The target is a cupin type-2 domain-containing protein, and the binder is a nanobody. The site lies mainly across the target's strands, where a hydrophobic patch is bordered by polar and charged side chains, and it extends into neighbouring loops.

Target sequence: MEIMKEKLSDAIKIQEKSIVSRQIIKKPSGNITLFAFDKDESLTEHTSPYEALVQIVKGRMTVTIGGNTFQVEEGEIILLPPNIPHGLVALEQTVMLLTMIK

Starting nanobody: QVQLQESGGGLVQPGGSLRLSCAASGFTFSDYSMSWVRQAPGEGREWVSGISAGGDNTDYADSVKGRFTIARDNVKNTLYLLMDSLKSDDTAVYYCAKMLGKLLSDDVDWFDSWGQGTQVTVSS

Co-folded model of the target and the binder:
Amino acid sequence: MEIMKEKLSDAIKIQEKSIVSRQIIKKPSGNITLFAFDKDESLTEHTSPYEALVQIVKGRMTVTIGGNTFQVEEGEIILLPPNIPHGLVALEQTVMLLTMIK
Amino acid sequence: QVQLQESGGGLVQPGGSLRLSCAASGFTFSDYSMSWVRQAPGEGREWVSGISAGGDNTDYADSVKGRFTIARDNVKNTLYLLMDSLKSDDTAVYYCAKMLGKLLSDDVDWFDSWGQGTQVTVSS
């Protein structure tokens, strides 16, 4: 694993009409992944057996968890509990860091 | 409900070719990136190739670059994998996978749905 020092908002480029990702750390015990969403792009509602932390680096996102809707803005986090359906929709161009503990 | 049905597998000699198809229904196909994933007997799942929702971007595992071609037809809601120069270690069940939105990733954590798979056997 190489030494890395980057500003998170510069570590990934937003691509039009898409979501791109960059894996920062991947281990059997978990992963940390950076995502860049164009406006209105979404991760479809799904479940995961793992606890995950969403941290909004830039932008604003709607997160739906178990039928409840939350807006998460720059500098905020939201915890995605295991085995509860969730989906994410970018309200503007958004960079988020996702930490998954396995 | 999401349905993914793979076909086109079979027994082929080394150096041969196959075309796999995946018929998709139950979702708006053109809104999602898609992938092919394979699983050899007794092994974990290995990502093979992915294609963006619009078809403009493709990516391949190093083990198949130059031999396999991924394509999609958003009018027919069908994903394809053209496999050339097949080797014995390409023997596996090949699965069509729907991604979570327009995300294109080789990480199976970001796959939404899977088909039943189609067997490809490369044997002399």

Residues are numbered sequentially along each chain, not by an antibody scheme. All structures and outcomes here are computational predictions, not measurements.

## Round 1

Would p.Gly101Asn + p.Leu103Phe + p.Asp107Asn loosen the starting nanobody's grip? Yes, its predicted grip loosens.

All three sit in the binder's CDR3 loop. Leu103 originally nestles against the target's Ile19, Val20, Phe35 and Leu43, while Asp107 hydrogen-bonds to target Gln23 and forms a salt bridge with Lys26. The variant cannot be placed reliably, so its contacts are unknown. Added bulk or the lost charge could be responsible.

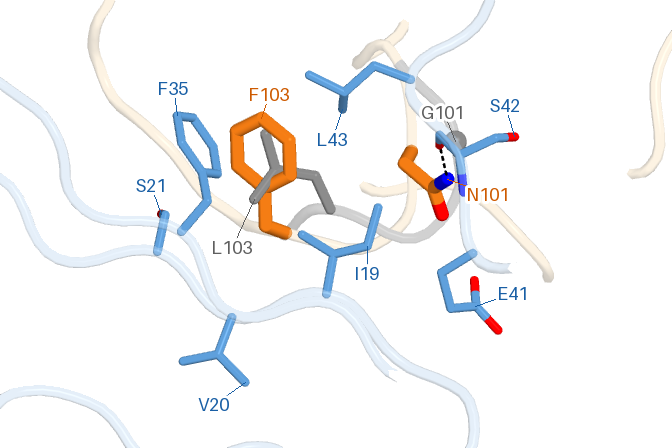
The p.Leu103Phe + p.Gly101Asn replacements near target Ile19, Phe35 and Leu43, with old side chains gray, new ones orange and target residues blue. Here and below, any dashes link polar atoms that lie close in one sampled model; only those that persist from model to model count as bonds in the text.

## Round 2

Does p.Leu100Tyr + p.Asp107Glu make a weaker binder? Not weaker, just about equivalent in the prediction, so the start is kept.

In CDR3, Tyr100 keeps leucine's contact with target His46 but not Leu43. Glu107 preserves the salt bridge to target Lys26 and rests against Gln23 without the hydrogen bond. New backbone hydrogen bonds to target Ile19 may offset these losses.

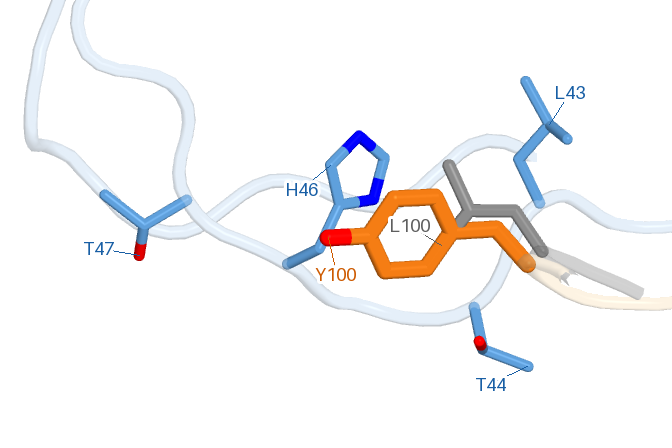
The p.Leu100Tyr replacement beside target Leu43, Thr44 and His46.

## Round 3

Is the interaction likely to be reinforced by p.Tyr32Gln + p.Leu104Gln + p.Trp110Ile? No, it is predicted to be undermined.

In the starting binder, Tyr32 of CDR1 hydrogen-bonds to target Thr44, and Trp110 of CDR3 covers target Phe35, Leu98 and Met100. No dependable arrangement emerges for the variant. Isoleucine may be too small for that patch, though its effect is not isolated.

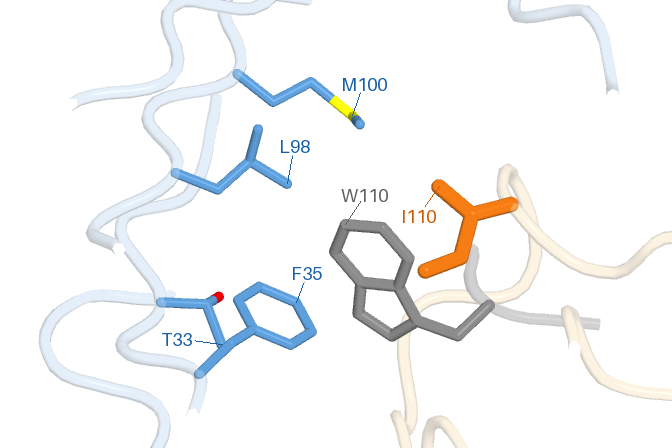
The p.Trp110Ile replacement beside target Phe35, Leu98 and Met100.

## Round 4

How does p.Tyr32Arg + p.Leu103Ile bind compared with the start? It is predicted to bind more weakly.

Arginine puts a flexible, charged group where tyrosine bonded to target Thr44. Isoleucine stays hydrophobic but branches closer to the backbone, which might fit less well around target Ile19 and Phe35. With the variant's position uncertain, both explanations are tentative.

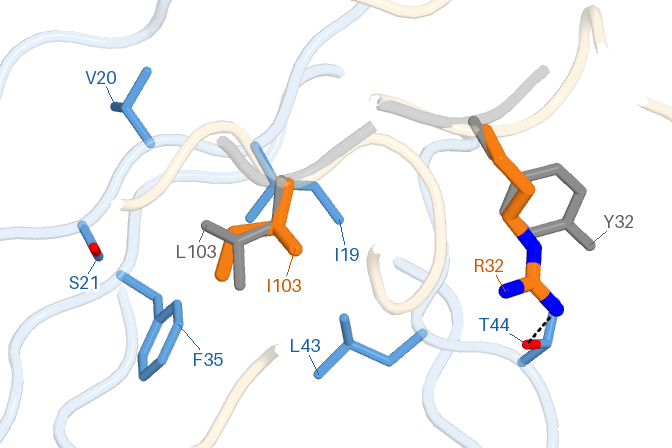
The p.Leu103Ile + p.Tyr32Arg replacements with target Ile19, Phe35 and Thr44.

## Round 5

Does p.Lys98His + p.Leu100Thr retain, exceed or fall short of the start's binding? Its computed binding falls short.

Binder Lys98, at the base of CDR3, has no lasting contact, whereas Leu100 leans on target Leu43 and His46. The shorter, more polar threonine may cover them poorly, but the modelled complex is too uncertain to tell.

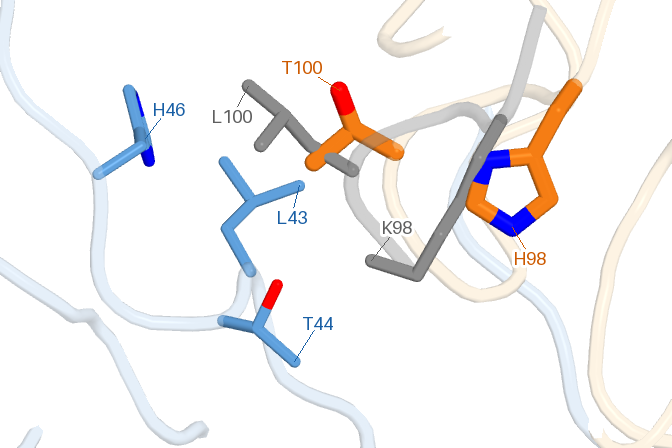
The p.Leu100Thr + p.Lys98His replacements with target Leu43, Thr44 and His46.

## Round 6

Would the nanobody lose grip with p.Ser105Leu + p.Asp109His? Yes, a looser grip is expected.

In CDR3, Ser105 only grazes target Ser21, but Asp109 hydrogen-bonds to target Asn31 and pairs with the target's Lys102. Histidine lacks the negative charge for that pairing, and leucine could crowd its surroundings. There is no trustworthy placement to distinguish these possibilities.

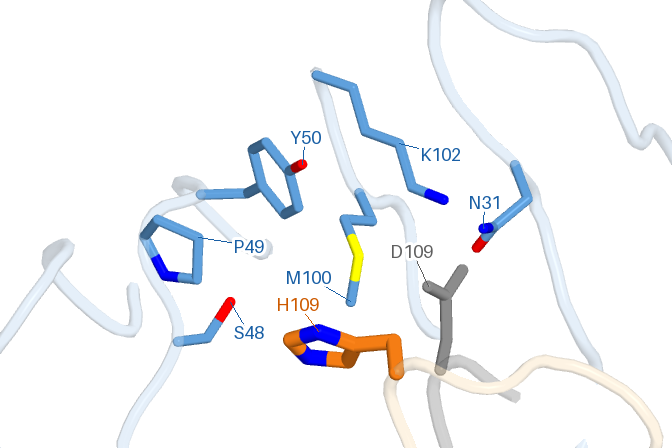
The p.Asp109His replacement near target Asn31, Met100 and Lys102.

## Round 7

Might p.Gly101His + p.Lys102Tyr make this a weaker binder? Yes, it is predicted to be weaker, and the start remains the best design so far.

The binder's Lys102 forms a salt bridge with target Glu41, which tyrosine cannot reproduce. Histidine adds a ring where glycine skims target Ser42 and Thr44. Either could hurt, and the new contacts are unresolved.

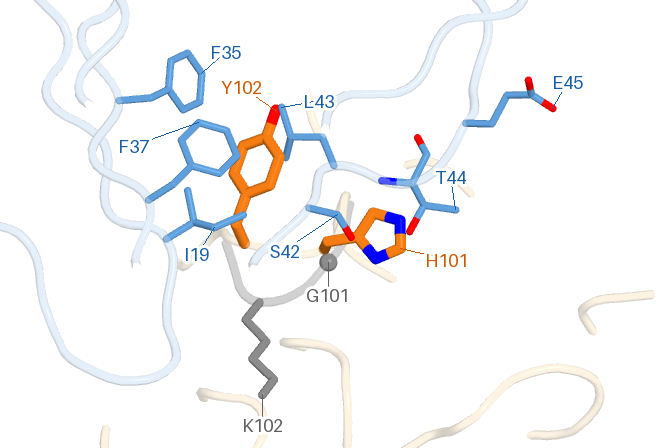
The p.Lys102Tyr + p.Gly101His variant laid onto the earlier pose, near target Ile19, Ser42 and Thr44.

## Round 8

Is p.Lys102Arg + p.Val108Leu likely to reinforce the interaction? Yes, the modelled interaction is reinforced, and both replacements carry forward.

Arg102 keeps lysine's packing and salt bridge with target Glu41, and its broad charged tip may suit that acid. CDR3 position 108 has no consistent contact before or after, and binder Leu103 loses touch with target Leu43. The contacts alone do not explain the gain.

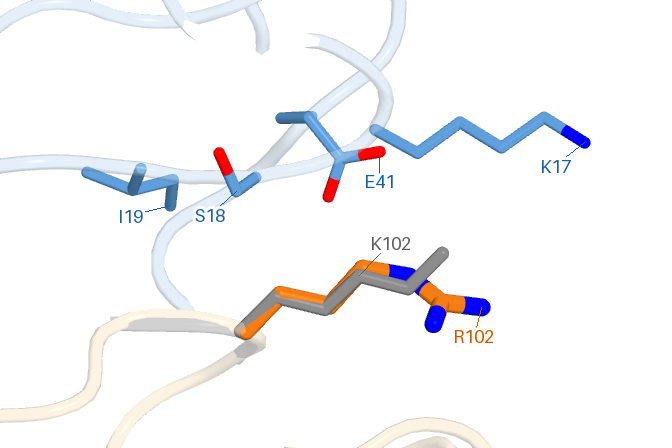
The p.Lys102Arg replacement beside target Ile19 and Glu41.

## Round 9

How does p.Arg102Thr + p.Asp106Ser + p.Phe111Leu compare with the best design so far? It is predicted to bind far more tightly, and all three are kept.

Thr102 trades the salt bridge for a hydrogen bond to target Glu41, and bonds to the backbone of target Ile19 and Ser42. In CDR2, Asp56 now pairs with target Lys17, and Asn57 reaches Gln15 and Glu16, although binder Asp109 lets go of target Asn31 and Lys102. Positions 106 and 111 make no stable contact either way but may shape CDR3, so threonine cannot take sole credit.

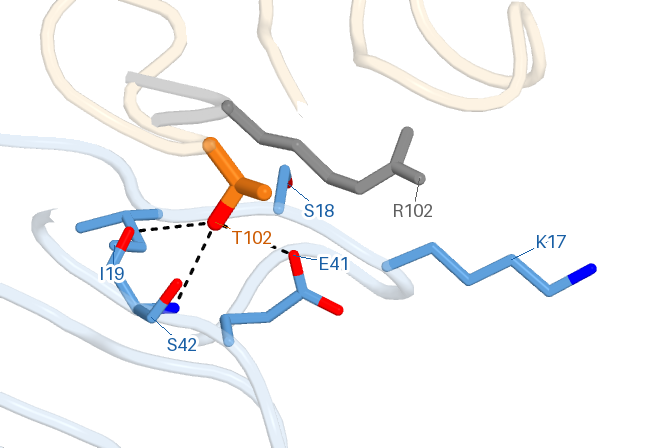
The p.Arg102Thr replacement beside target Ile19, Glu41 and Ser42.

## Round 10

Does p.Asn57Tyr + p.Gly101His + p.Leu104Trp match, exceed or fall short of the round 9 design? Its predicted binding falls far short.

Beforehand, binder Asn57 bonds to the backbone of target Glu16, while Gly101 and Leu104 use their own backbones to bond to target Thr44 and Ile19. Bulky rings might prevent such a close approach, though the variant settles into no convincing position.

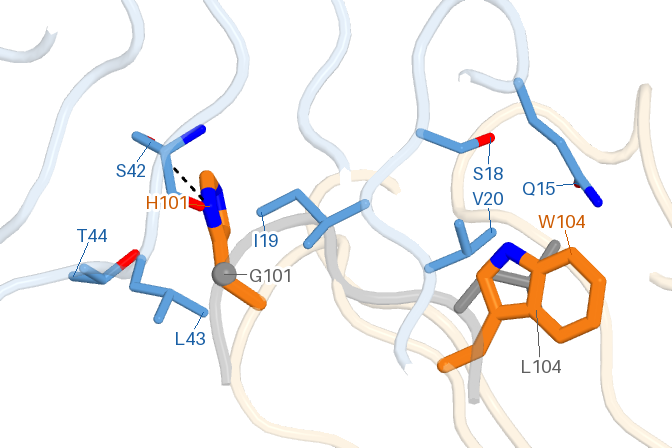
The p.Leu104Trp + p.Gly101His replacements near target Ile19, Ser42 and Thr44.

## Round 11

If p.Tyr32Leu + p.Asp56Glu + p.Asn57Glu were made, would the grip loosen? Yes, the computed grip loosens.

Leu32 only brushes target Thr44, where tyrosine sat snugly. Glu56 loses the salt bridge to target Lys17 despite keeping its charge, and Glu57 loses the bond to target Glu16. Binder Asp109 regains its earlier partners, apparently too little to compensate.

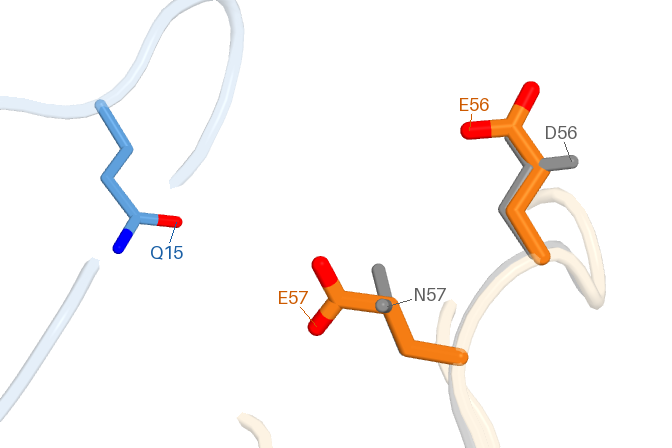
The p.Asn57Glu + p.Asp56Glu replacements near target Gln15, with the old binder laid onto the new pose.

## Round 12

Is the binder weaker with p.Leu104Met + p.Ser105Trp + p.Asp107Lys? Yes, it is predicted to be much weaker.

Binder Ser105 hydrogen-bonds to target Ser21 in the best design so far, a spot tryptophan may overfill. Lys107 puts a positive charge where aspartate paired with target Lys26, inviting repulsion. Both are inferences, since the variant has no reliable fit.

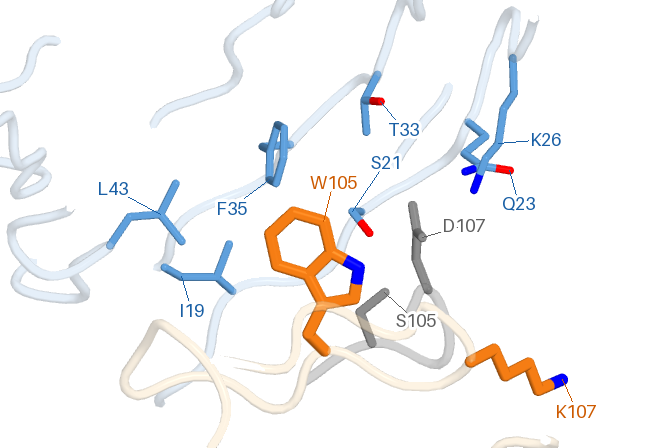
The p.Ser105Trp + p.Asp107Lys replacements laid onto the earlier pose, near target Ser21, Gln23 and Lys26.

## Round 13

Is the interaction likely to be strengthened by p.Leu103Val + p.Asp107Ser? No, it is predicted to be severely undermined.

Val103 still reaches target Ile19 and Leu43 but misses Val20 and Phe35. Ser107 hardly meets target Gln23 and cannot form the salt bridge with Lys26. Shortening both side chains appears to sacrifice hydrophobic coverage and charge pairing together.

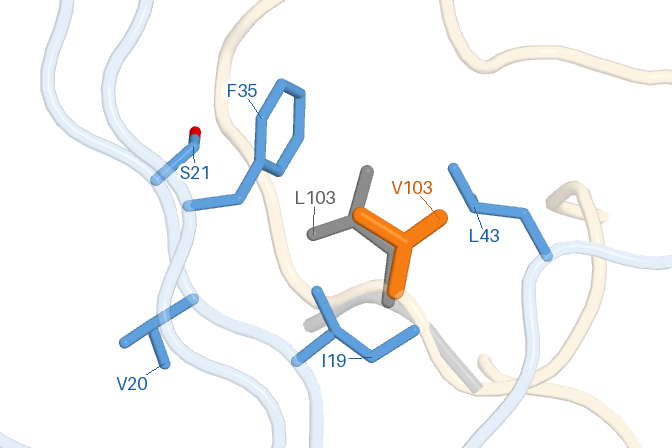
The p.Leu103Val replacement among target Ile19, Val20, Phe35 and Leu43.

## Round 14

How does p.Asn57Ser + p.Leu100Ser + p.Thr102Lys bind relative to the best design so far? Its modelled binding is far weaker.

The serines may be too short to replace Asn57 against target Gln15 and Leu100 against target His46. The variant's contacts cannot be read with confidence. Lysine at binder position 102 paired with target Glu41 in the start, so it is not inherently unsuitable.

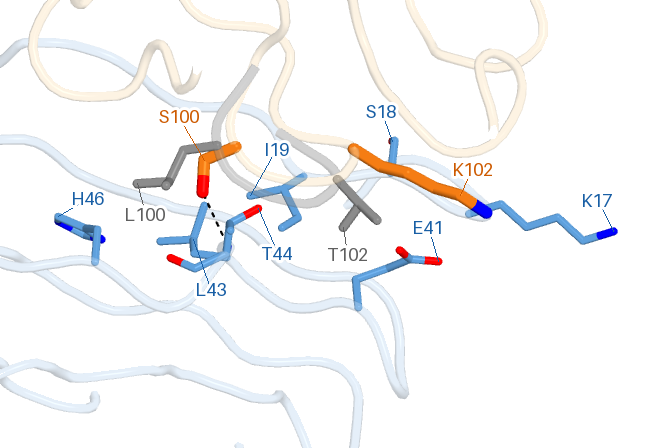
The p.Thr102Lys + p.Leu100Ser replacements near target Glu41, Leu43 and His46.

## Round 15

Does p.Leu100Ser + p.Gly101Ala + p.Thr102Lys retain, exceed or fall short of the round 9 design's binding? It falls far short in the prediction.

Binder Asn57 is intact this time, yet the complex again remains uncertain. That casts suspicion on the shared replacements, which may cost packing at target His46 and bonding at Ser42. Alanine could also restrict a backbone shape that glycine allows.

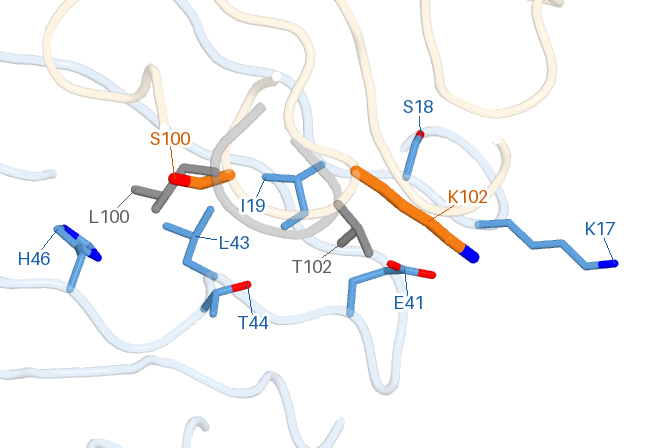
The p.Thr102Lys + p.Leu100Ser replacements with target Ile19, Glu41, Thr44 and His46.

## Round 16

Would p.Gly54Asp + p.Met99Ala + p.Thr102Arg cost the nanobody grip? No, its predicted grip tightens, and all three carry forward.

Arg102 restores the salt bridge to target Glu41 while keeping the backbone bond to Ile19. Binder Tyr32 and the Leu100 backbone gain hydrogen bonds to target Thr44, as CDR2 loses contacts with Lys17 and Gln15. Positions 54 in CDR2 and 99 in CDR3 have no persistent contact before or after, but could contribute indirectly.

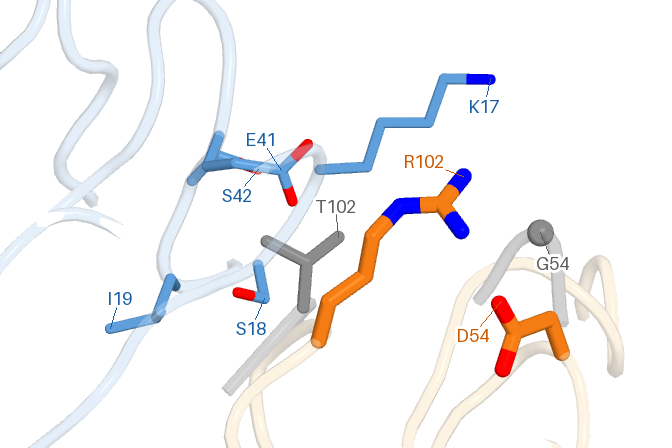
The p.Thr102Arg + p.Gly54Asp replacements with target Lys17, Ile19 and Glu41.

## Round 17

Does p.Arg102Asn + p.Leu103Ser give a weaker binder? Yes, it is predicted to be far weaker, and neither replacement is kept.

Asparagine removes the charge facing target Glu41, and serine removes the hydrophobic bulk against target Ile19, Val20 and Phe35. Losing adjacent anchors is a plausible cause, although no credible bound arrangement is available to confirm it.

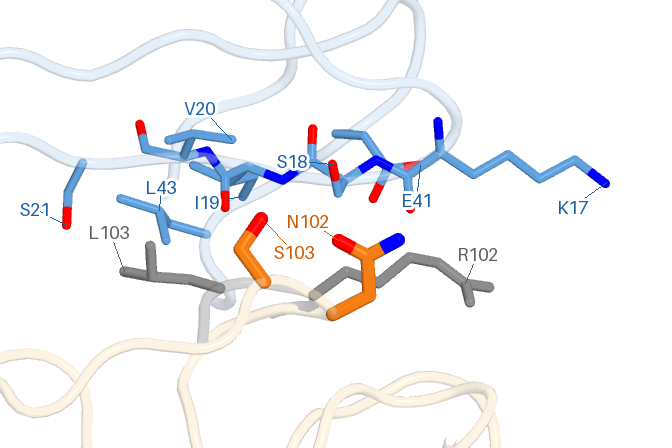
The p.Leu103Ser + p.Arg102Asn variant laid onto the earlier pose, near target Ile19, Val20 and Glu41.

## What the predictions favor

The best design overall comes from round 16 and carries p.Gly54Asp + p.Met99Ala + p.Lys102Arg + p.Asp106Ser + p.Val108Leu + p.Phe111Leu. Its predicted binding is far better than the start's, with moderate confidence in the modelled interface.

Final nanobody: QVQLQESGGGLVQPGGSLRLSCAASGFTFSDYSMSWVRQAPGEGREWVSGISADGDNTDYADSVKGRFTIARDNVKNTLYLLMDSLKSDDTAVYYCAKALGRLLSSDLDWLDSWGQGTQVTVSS

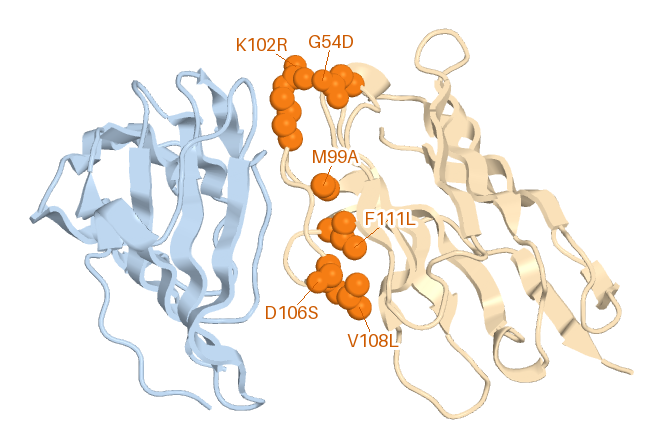
The whole final complex, with the target pale blue, the binder pale orange and side chains that differ from the start as orange spheres.

The predictions favor an interface carried by CDR3, with substantial hydrophobic side chains at its core: Leu103 against target Ile19, Val20 and Phe35, Trp110 over target Phe35, Leu98 and Met100, and Leu100 beside target Leu43 and His46.

Around that core, they favor complementary charges. Binder Arg102 faces target Glu41, though a hydrogen-bonding threonine also serves there. Acids at binder positions 107 and 109 meet the target's Lys26 and Lys102, while binder Tyr32 and the CDR3 backbone supply hydrogen bonds to target Thr44. Tyr100 and Glu107 are tolerated as a pair. Residues without direct contacts seem to matter too, since the round 8 and round 16 designs differ only at such positions.

Because replacements always come in groups here, the cautions apply to combinations. The predictions disfavor variants that shrink the hydrophobic anchors at binder positions 100, 103 or 110, remove the negative charge at 107 or 109, or add bulk at Gly101 or Ser105, where the loop runs close to the target.